Swaps in a nanobody that binds ClpS

An aspartate stands out at this site on the target, because the nanobody meets it with a positively charged lysine. The target is ClpS from an Acidobacteriota bacterium, an adaptor that hands proteins to the Clp protease. Structures and outcomes alike come from computer modelling of the interface, and nothing here has been measured at the bench.

Target, ClpS: MTQTITRKEREDRSLEEKAPLFNVVLLNDDDHSYDYVIEMLQKIFCFSWQQAYDHAVEVDFTGRTILITCGLEEAQFARDQVHSYGVDHRIPHCRGSMSAIIEPAEPSAS

Template at the start, a nanobody: QVQLQESGGGLVQAGGSLRLSCAASGSISSFYGAGWYRQAPGKQRELVAAIYGDVLRYYANSVKGRFTISRDNAANTVYLQMNSLKPEDTAVYYCNVKDKYGRLGSDSYWGQGTQVTVSS

This is the structural model for those sequences.
């Protein structure tokens, strides 16, 4: 007695092995302090202080920094956490949270 | 208008020490944070050390244990003590300060740079 793997089951395995990855990218603005960014990144992503500081410097100087690379659902959740973190109370007239975007990641080289 | 006066650069033999100073004056009565950056010929500018608030300090791995950043709030001045200098520390060193809010993307104030040359 032999069992055949269905076409759908074989396709599902292939998709899992090649699932697309996405970058969650923090964008610069002039509405938030270094302290805000460090606190936010530590809380949302569990970064060490130095990891969070390095990201803050990169976004300040280059306009953007890649925070994580992950599957789409996790990326959407992380972006939404950035967008809901709130104002920087240290900054007069701060209008809201920082902005993050999601972009396709380059395939991993092997 | 903020003015930065960098000083303390020069020529030193390997193993020697230098102390860089960056004094802020003008319309800024205090600063929240400062960084020292360096740029060697043909290379990108890199962060060497930073100090934010009272206790937050960062050092690049290449300088940890050899360089110490400090500040004198009364003099509105930031220092970089550079010990055990190596030829690879040769670069123009730049000071950067941020206002009391420490905002990303906001007005950053940069000095003109001071040359540090470490001979073998």
């Amino acid at each position: 007695m032999t069992q055949t793997i269905t076409r759908k089951e074989r396709e599902d395995r292939s998709l899992e092995e090649k699932a697309p990855l996405f970058n969650v990218v923090l964008l610069n603005d002039d509405d938030h302090s270094y302290d805000y960014v460090i606190e936010m990144l530590q809380k949302i992503f569990c970064f060490s202080w130095q990891q969070a500081y390095d990201h803050a410097v990169e976004v300040d100087f280059t306009g953007r920094t890649i925070l994580i690379t992950c599957g789409l659902e996790e990326a959407q959740f992380a972006r939404d956490q950035v967008h809901s973190y709130g104002v920087d109370h240290r900054i007069p007239h701060c209008r809201g949270s920082m902005s993050a975007i999601i972009e396709p990641a380059e395939p991993s080289a092997s | 208008q903020v003015q930065l006066q960098e000083s303390g650069g020069g020529l030193v033999q390997a193993g020697g020490s230098l102390r860089l100073s960056c004094a802020a004056s003008g319309s800024i009565s205090s600063f929240y944070g400062a960084g020292w950056y360096r740029q060697a010929p043909g290379k990108q500018r890199e962060l060497v050390a930073a100090i934010y608030g009272d206790v937050l300090r960062y050092y690049a791995n290449s300088v940890k244990g050899r360089f110490t950043i400090s500040r004198d709030n009364a003099a509105n001045t930031v220092y970089l003590q550079m010990n055990s200098l190596k030829p690879e520390d040769t670069a123009v060193y730049y000071c950067n300060v941020k206002d009391k809010y420490g905002r990303l993307g906001s007005d950053s104030y940069w000095g003109q740079g001071t040359q540090v040359t470490v001979s073998s």

Residues are numbered straight along each chain, not by an antibody scheme. The aspartate is the target's D60. The binder's K98, in CDR3, forms a salt bridge with it, and G105 reaches it with a backbone hydrogen bond. Nearby, the binder's G102 and L104 pair backbone to backbone with the target's Y34 and H32. CDR2 lies against the target's W49 and Y53. Each variant below is compared with the template of the moment, which changes only when a variant replaces it.

1. Problem: What happens if CDR2 takes A50→F and Y58→R while N96→D changes the base of CDR3? In the template, A50 rests on the target's Y53, Y58 lies against W49, Q50 and Y53, and N96 just grazes F61.
Solution: A predicted loss, so the template stays. The model no longer settles on a reliable placement, and no new contacts can be read. Losing the aromatic ring at 58 may contribute, but the three swaps can't be separated.

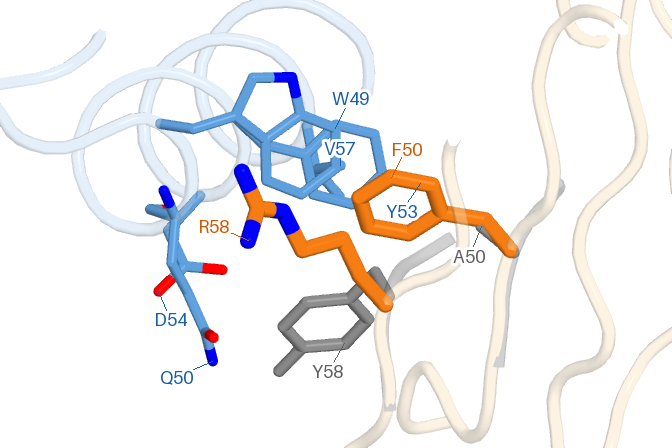
Y58→R and A50→F laid onto the template's pose, with old side chains gray, new ones orange and the target's W49, Q50, Y53, D54 and V57 blue. Dashes in these pictures mark polar contacts in a single prediction; the text counts only contacts that most of the models share.

2. Problem: Can an arginine stand in for the CDR2 tyrosine that lies on the target's Y34 and Y53? The only swap is Y52→R.
Solution: Predicted binding is about level, and the template is kept. R52 still covers Y34 and Y53, though the binder shifts. L47 moves from Y53 to F61, L56 gains packing and a backbone hydrogen bond at Y53, and Y32 loses its hydrogen bond to D35. These gains and losses may roughly cancel.

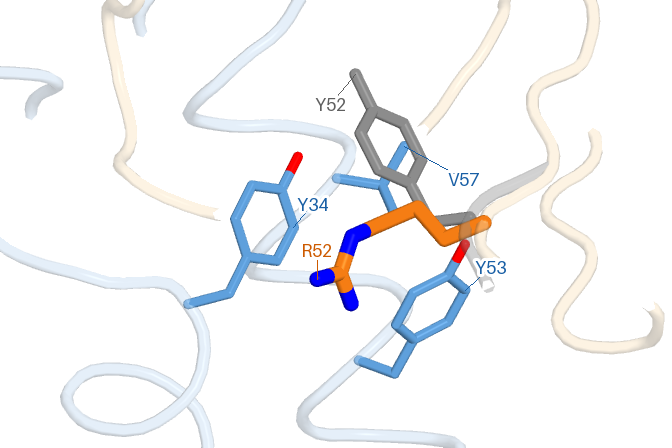
Y52→R, with the old binder laid onto the new pose, beside the target's Y34, Y53 and V57.

3. Problem: Does the site need a charge at 98? This variant combines K98→V with G102→H and Y59→F. K98 touches Y34 and forms the salt bridge with D60, G102 holds its backbone bond to Y34, and Y59 has no lasting contact with the target.
Solution: Predicted binding is weaker and the template stands. The modelled placement can't be trusted. Valine has no charge to offer D60, which probably hurts, although the histidine arrived at the same time.

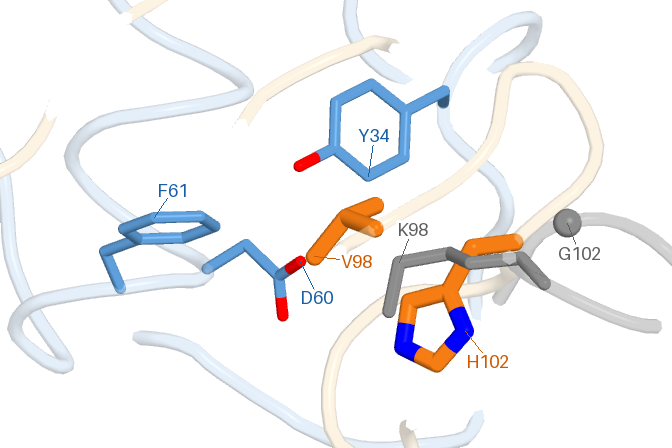
K98→V and G102→H beside the target's Y34, D60 and F61.

4. Problem: How does the CDR3 loop take G102→P, L104→N and S106→K together? G102 and L104 make backbone pairs with the target's Y34 and H32. L104 also packs against S33, Y34, V37 and D60, while S106 only brushes D30.
Solution: The template remains, since this is a predicted loss with no dependable pose. Asparagine is polar where leucine had offered a greasy side chain to V37, a likely part of the cost. The share of each swap is unknown.

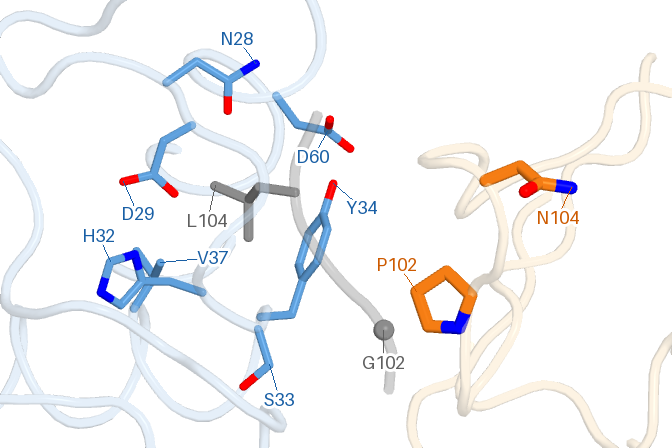
L104→N and G102→P laid onto the template's pose, near the target's N28, D29, H32, S33, Y34, V37 and D60.

5. Problem: Is there room for large side chains at the two CDR3 glycines? The swaps are G102→Y, G105→Y and, in CDR1, Y32→R. The glycines make backbone hydrogen bonds to the target's Y34 and D60, and Y32 bonds to and packs on D35.
Solution: Weaker predicted binding, and no change of template. The model finds no placement it can stand behind. Two bulky rings where there had been no side chain may be too much, though Y32→R is not ruled out as a cause.

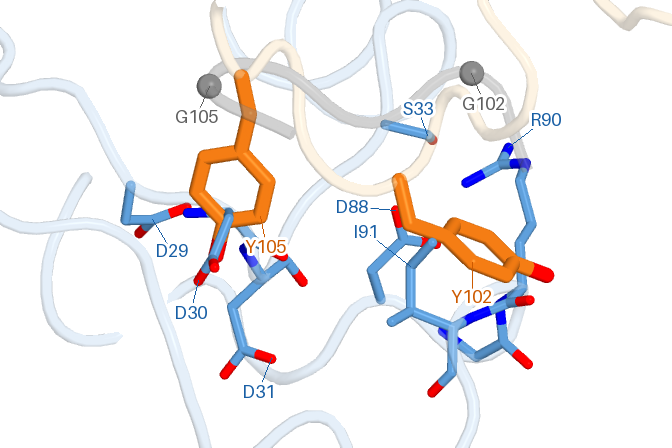
G105→Y and G102→Y laid onto the template's pose, near the target's D29, D30, D31, S33, D88, H89, R90 and I91.

6. Problem: What if Y52→R returns in company, with K100→R and S106→G in CDR3? Y52 packs on the target's Y34 and Y53, K100 has no steady contact, and S106 only brushes D30.
Solution: A predicted gain, and all three swaps enter the template. R52 now lies on Y34, while R100 and G106 have only slight contact with D30. The binder shifts: Y37's side chain gains a hydrogen bond to the backbone of F61, L47 trades Y53 for F61 and T62, and Y32 leaves D35. Since Y52→R alone was neutral, the gain seems to need at least one of its partners.

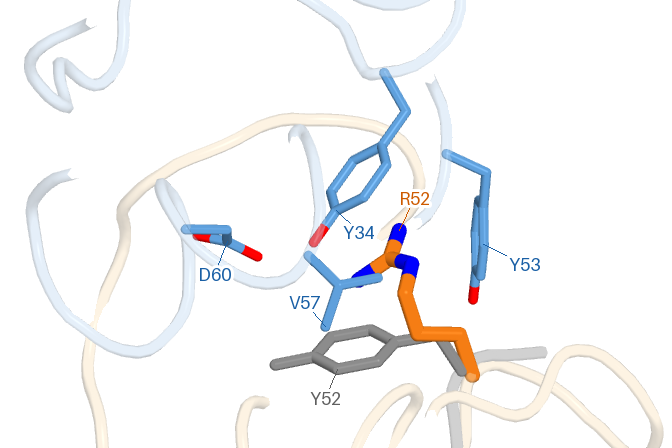
Y52→R, with the old binder laid onto the new pose, beside the target's Y34, Y53, V57 and D60.

7. Problem: What does K98 contribute by itself? Here K98→M is the sole swap. The lysine forms a salt bridge with the target's D60, hydrogen-bonds to that residue's backbone, and packs on D60 and F61.
Solution: A large predicted loss, and the template is unchanged. No credible pose survives. Methionine is long enough to pack but uncharged, so the likeliest reason is the lost pairing with D60.

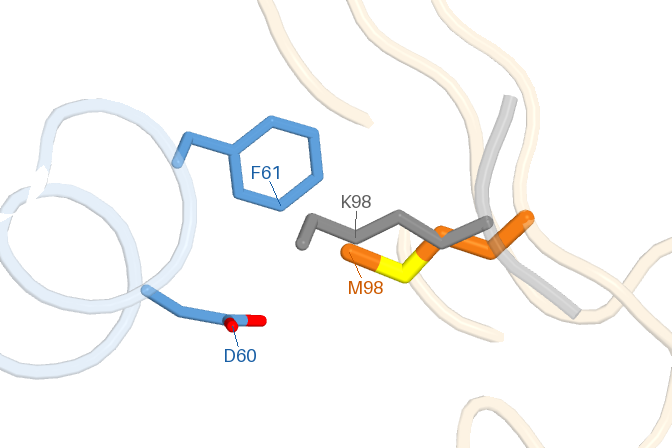
K98→M laid onto the template's pose, beside the target's D60 and F61.

8. Problem: Would smaller additions suit the glycines better? This variant carries G102→T, G105→H and R100→H. The glycines still hold their backbone bonds to the target's Y34 and D60, and R100 lightly meets D30.
Solution: Predicted binding is far weaker, so the template holds. Again the placement is unreliable. Any side chain at these glycines may be unwelcome, but R100→H changed too.

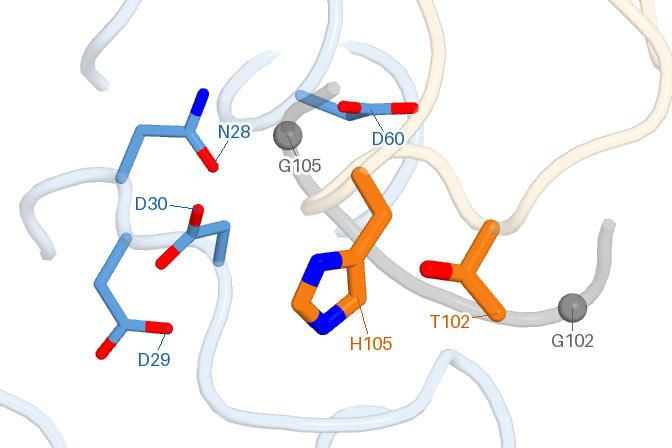
G105→H and G102→T laid onto the template's pose, near the target's N28, D29, D30 and D60.

9. Problem: Y58 now packs on the target's D54, V57 and E58 and hydrogen-bonds to E58. Would a positive charge do better among those acids? Y58→R is tried with R52→Q, which replaces the arginine on Y34.
Solution: The predicted loss is large and the template stays. The pose falls apart in the model. Charge alone evidently doesn't rescue the pair of swaps, and the tyrosine's ring may be what counts at 58.

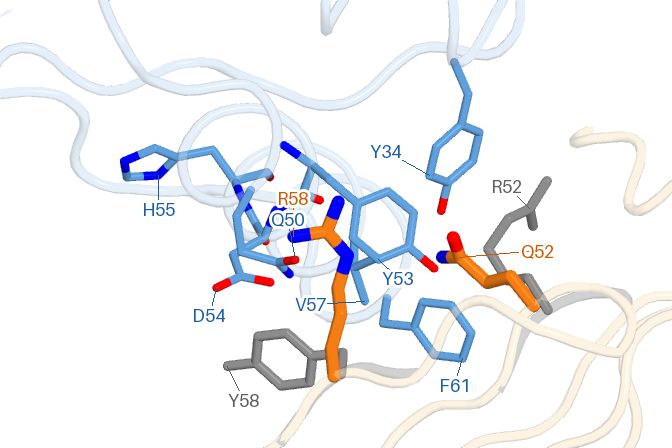
Y58→R and R52→Q laid onto the template's pose, near the target's Y34, Q50, Y53, D54, H55, V57 and F61.

10. Problem: How do L56→P, L104→Y and G106→R fare together? L56 packs on the target's Y53 and gives it a backbone hydrogen bond. L104 keeps its backbone pair with H32 and packs on Y34, V37 and D60. G106 touches D30 only in passing.
Solution: Much weaker predicted binding; the template is retained. The model offers no firm position for the binder. Tyrosine is much larger than leucine and may not fit at 104, but the proline and arginine are equally open to blame.

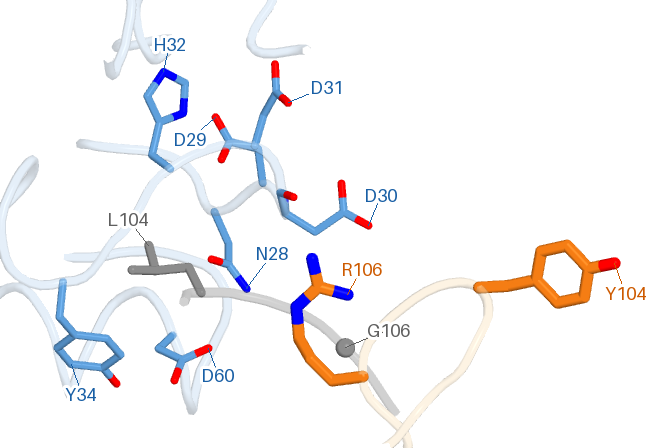
L104→Y and G106→R laid onto the template's pose, near the target's N28, D29, D30, D31, H32, Y34 and D60.

11. Problem: What can V55→T and R57→F do at the edge of CDR2? V55 has no steady contact with the target, and R57 only skims Q50 and Y53.
Solution: Predicted binding is stronger, and both swaps join the template. T55 still touches nothing, F57 skims Q50, Y53 and D54, and L56 loses its backbone hydrogen bond to Y53. Contacts this thin don't explain the gain.

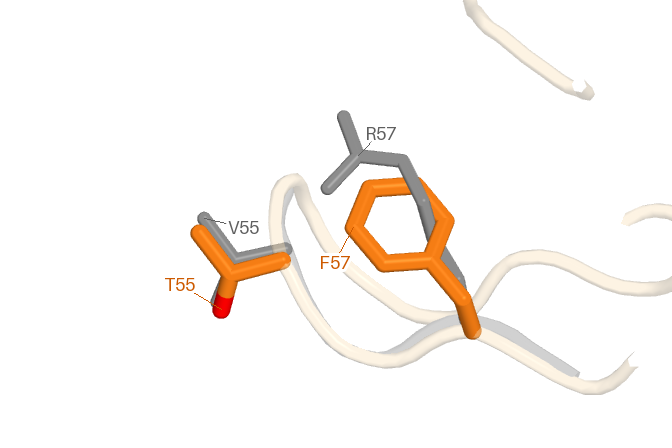
R57→F and V55→T, with no target residue close enough to be drawn.

12. Problem: Does the branched shape of isoleucine suit position 104? L104→I is tested alone. The leucine packs on the target's Y34, V37 and D60 and pairs by backbone with H32.
Solution: A predicted loss, leaving the template as it was. I104 keeps the backbone pair and even reaches D29, H32 and M98 as well. Next to it, R103 gains S33 but loses its hydrogen bond to the backbone of D30, which may outweigh the extra packing.

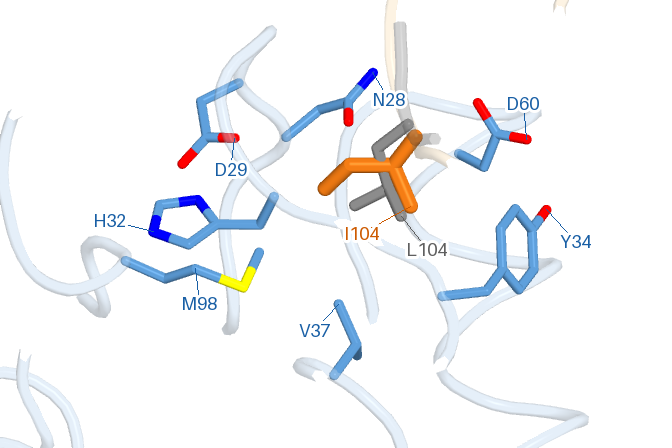
L104→I near the target's N28, D29, H32, Y34, V37, D60 and M98.

13. Problem: Does L104→I behave differently beside T55→V and R100→K, which restore two residues of the starting design? T55 has no steady contact, R100 slightly touches the target's D30, and L104 is placed as before.
Solution: A large predicted loss, with the template kept. The model can't place this variant securely. Two of the swaps are conservative and touch little, so the contacts don't account for the size of the drop.

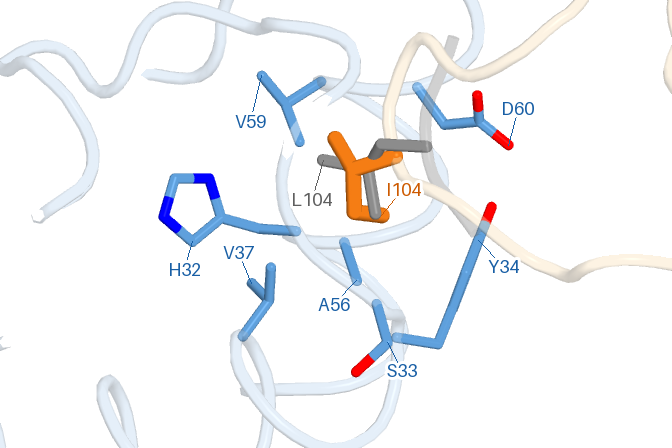
L104→I near the target's H32, S33, Y34, V37, A56, V59 and D60.

14. Problem: Can D107, late in CDR3 and without steady contact to the target, become a proline? D107→P is the only swap.
Solution: Predicted binding is essentially unchanged, and the template is not replaced. P107 makes no steady contact either, which fits a position that plays little direct part in the interface.

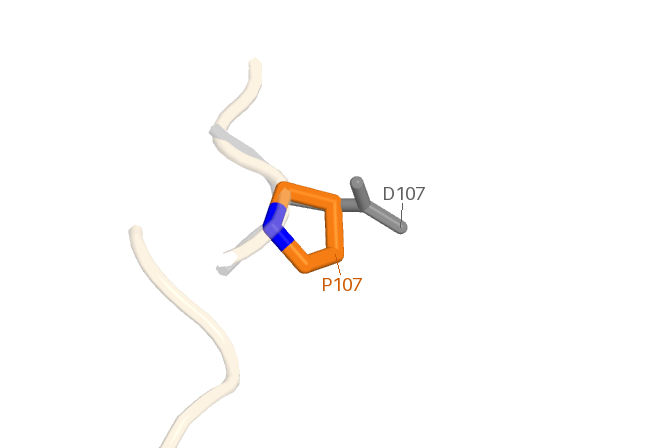
D107→P, with no target residue close enough to be drawn.

15. Problem: How does F57→T combine with L104→I? F57 skims the target's Q50, Y53 and D54, while L104 packs on Y34, V37 and D60 and holds its backbone pair with H32.
Solution: Weaker predicted binding, so the template goes on unaltered. T57 skims only Q50 and Y53. I104 keeps the H32 pair and packs on N28, D29, Y34, V37, D60 and M98, and L56 regains its backbone bond to Y53. L104→I alone already brought a loss, so the effect of F57→T stays unclear.

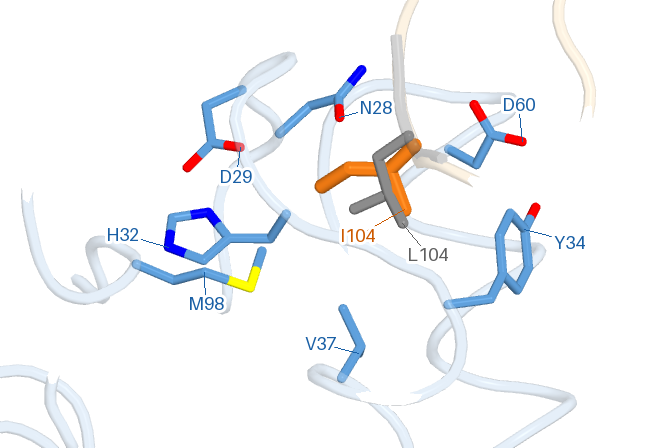
L104→I near the target's N28, D29, H32, Y34, V37, D60 and M98.

16. Problem: What follows from Y58→L, R103→N and G105→S? Y58 packs on the target's D54, V57 and E58 and bonds to E58. R103's side chain bonds to the backbone of D30 and packs on I91, and G105's backbone bonds to D60.
Solution: The predicted loss is large and the template survives. No stable pose emerges. Leucine has neither an aromatic ring nor a group to hydrogen-bond with E58, a plausible part of the damage from three joint swaps.

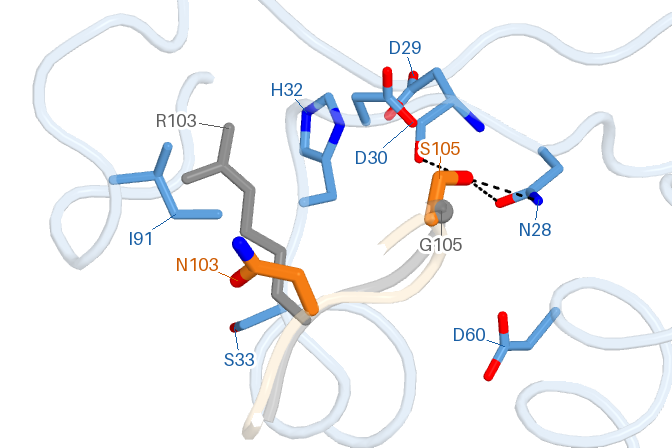
R103→N and G105→S near the target's N28, D29, D30, H32, S33, D60 and I91.

17. Problem: Can flexible or polar side chains serve at three contact points? The swaps are R52→Q, F57→K and L104→M. R52 packs on the target's Y34, F57 skims Q50, Y53 and D54, and L104 sits on Y34, V37 and D60 with its backbone pair to H32.
Solution: A predicted loss; the template stays. Yet the pose holds. Q52 hydrogen-bonds to Y34 and Y53, K57 skims Q50 and Y53, and M104 keeps the H32 pair while adding H32, A56 and V59 to its packing. The contacts look richer, so they don't explain the result.

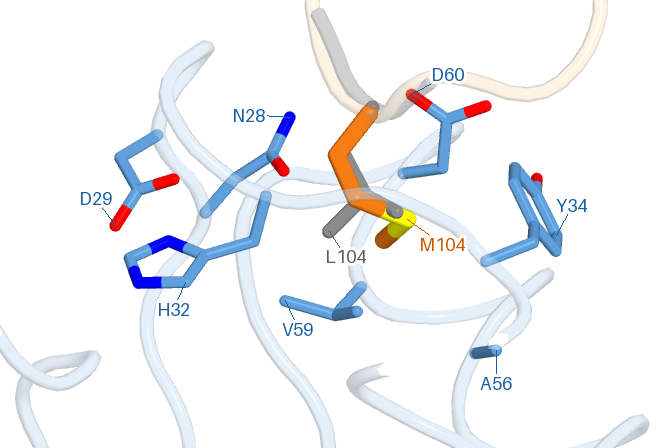
L104→M near the target's N28, D29, H32, Y34, A56, V59 and D60.

18. Problem: Y101, in CDR3, has no steady contact with the target in the current template. Does Y101→K, made alone, matter?
Solution: It brings a predicted gain, and K101 enters the template. The lysine makes no steady contact either, so the contacts give no direct reason. An added positive charge may simply suit a target face rich in acids.

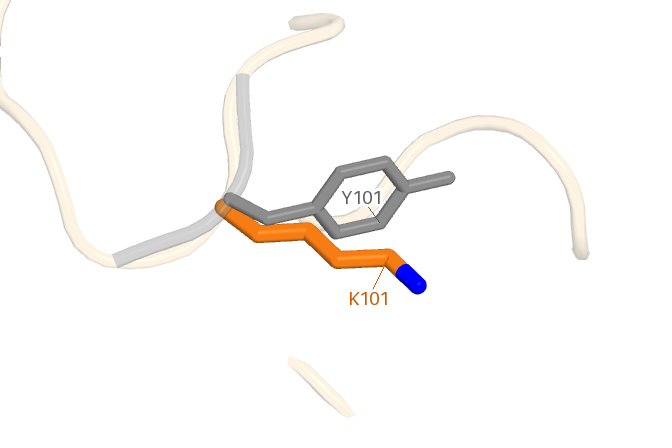
Y101→K, with no target residue close enough to be drawn.

19. Problem: What does L104→I do alongside Y32→G and D99→L? Neither Y32 nor D99 has a steady contact. L104 packs on the target's S33, Y34, V37 and D60 and pairs by backbone with H32.
Solution: Predicted binding is stronger, and the three swaps become part of the template. I104 packs on D29, H32, Y34, V37 and D60 with the backbone pair intact, and L56 regains its backbone bond to Y53. G32 and L99 stay clear of the target. Removing D99's negative charge near an acidic surface may help, but no single swap can claim the gain.

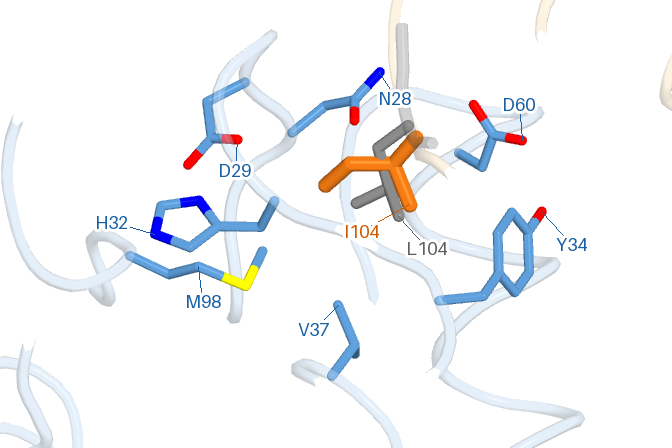
L104→I near the target's N28, D29, H32, Y34, V37, D60 and M98.

That last template is the best design overall, with a large predicted gain over the start.

Final design: QVQLQESGGGLVQAGGSLRLSCAASGSISSFGGAGWYRQAPGKQRELVAAIRGDTLFYYANSVKGRFTISRDNAANTVYLQMNSLKPEDTAVYYCNVKLRKGRIGGDSYWGQGTQVTVSS

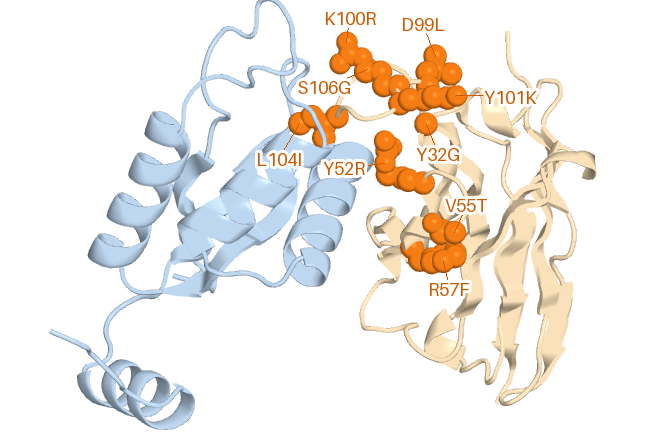
The whole final complex, with the target pale blue, the binder pale orange and the side chains that differ from the start shown as orange spheres.

What does this target want from a binder? Above all, the predictions favor a positive charge at 98 to meet D60: methionine alone brought a large loss, and valine lost in company. They also favor tyrosine at 58, packed on D54, V57 and E58, since arginine and leucine appeared only in losing sets. Glycine looks best at 102 and 105, where the backbone bonds to Y34 and D60. Every side chain tried there lost, though always with other swaps.

Position 104 wants a medium-sized, greasy side chain against Y34 and V37. Leucine and isoleucine both serve, but isoleucine depends on its surroundings: it lost alone and later came in with a gain. Arginine at 52 lies well on Y34 and Y53, and arginine at 103 holds D30 and I91. In the final model R100 also forms a salt bridge with D30. Phenylalanine at 57 and lysine at 101 came with gains that their contacts don't explain, and only the lysine was tested alone.

What to avoid, on these predictions, is an uncharged residue at 98, bulk or proline at the CDR3 glycines, and a polar or oversized side chain at 104. Swaps away from the interface deserve testing too, because some shift the prediction without touching the target.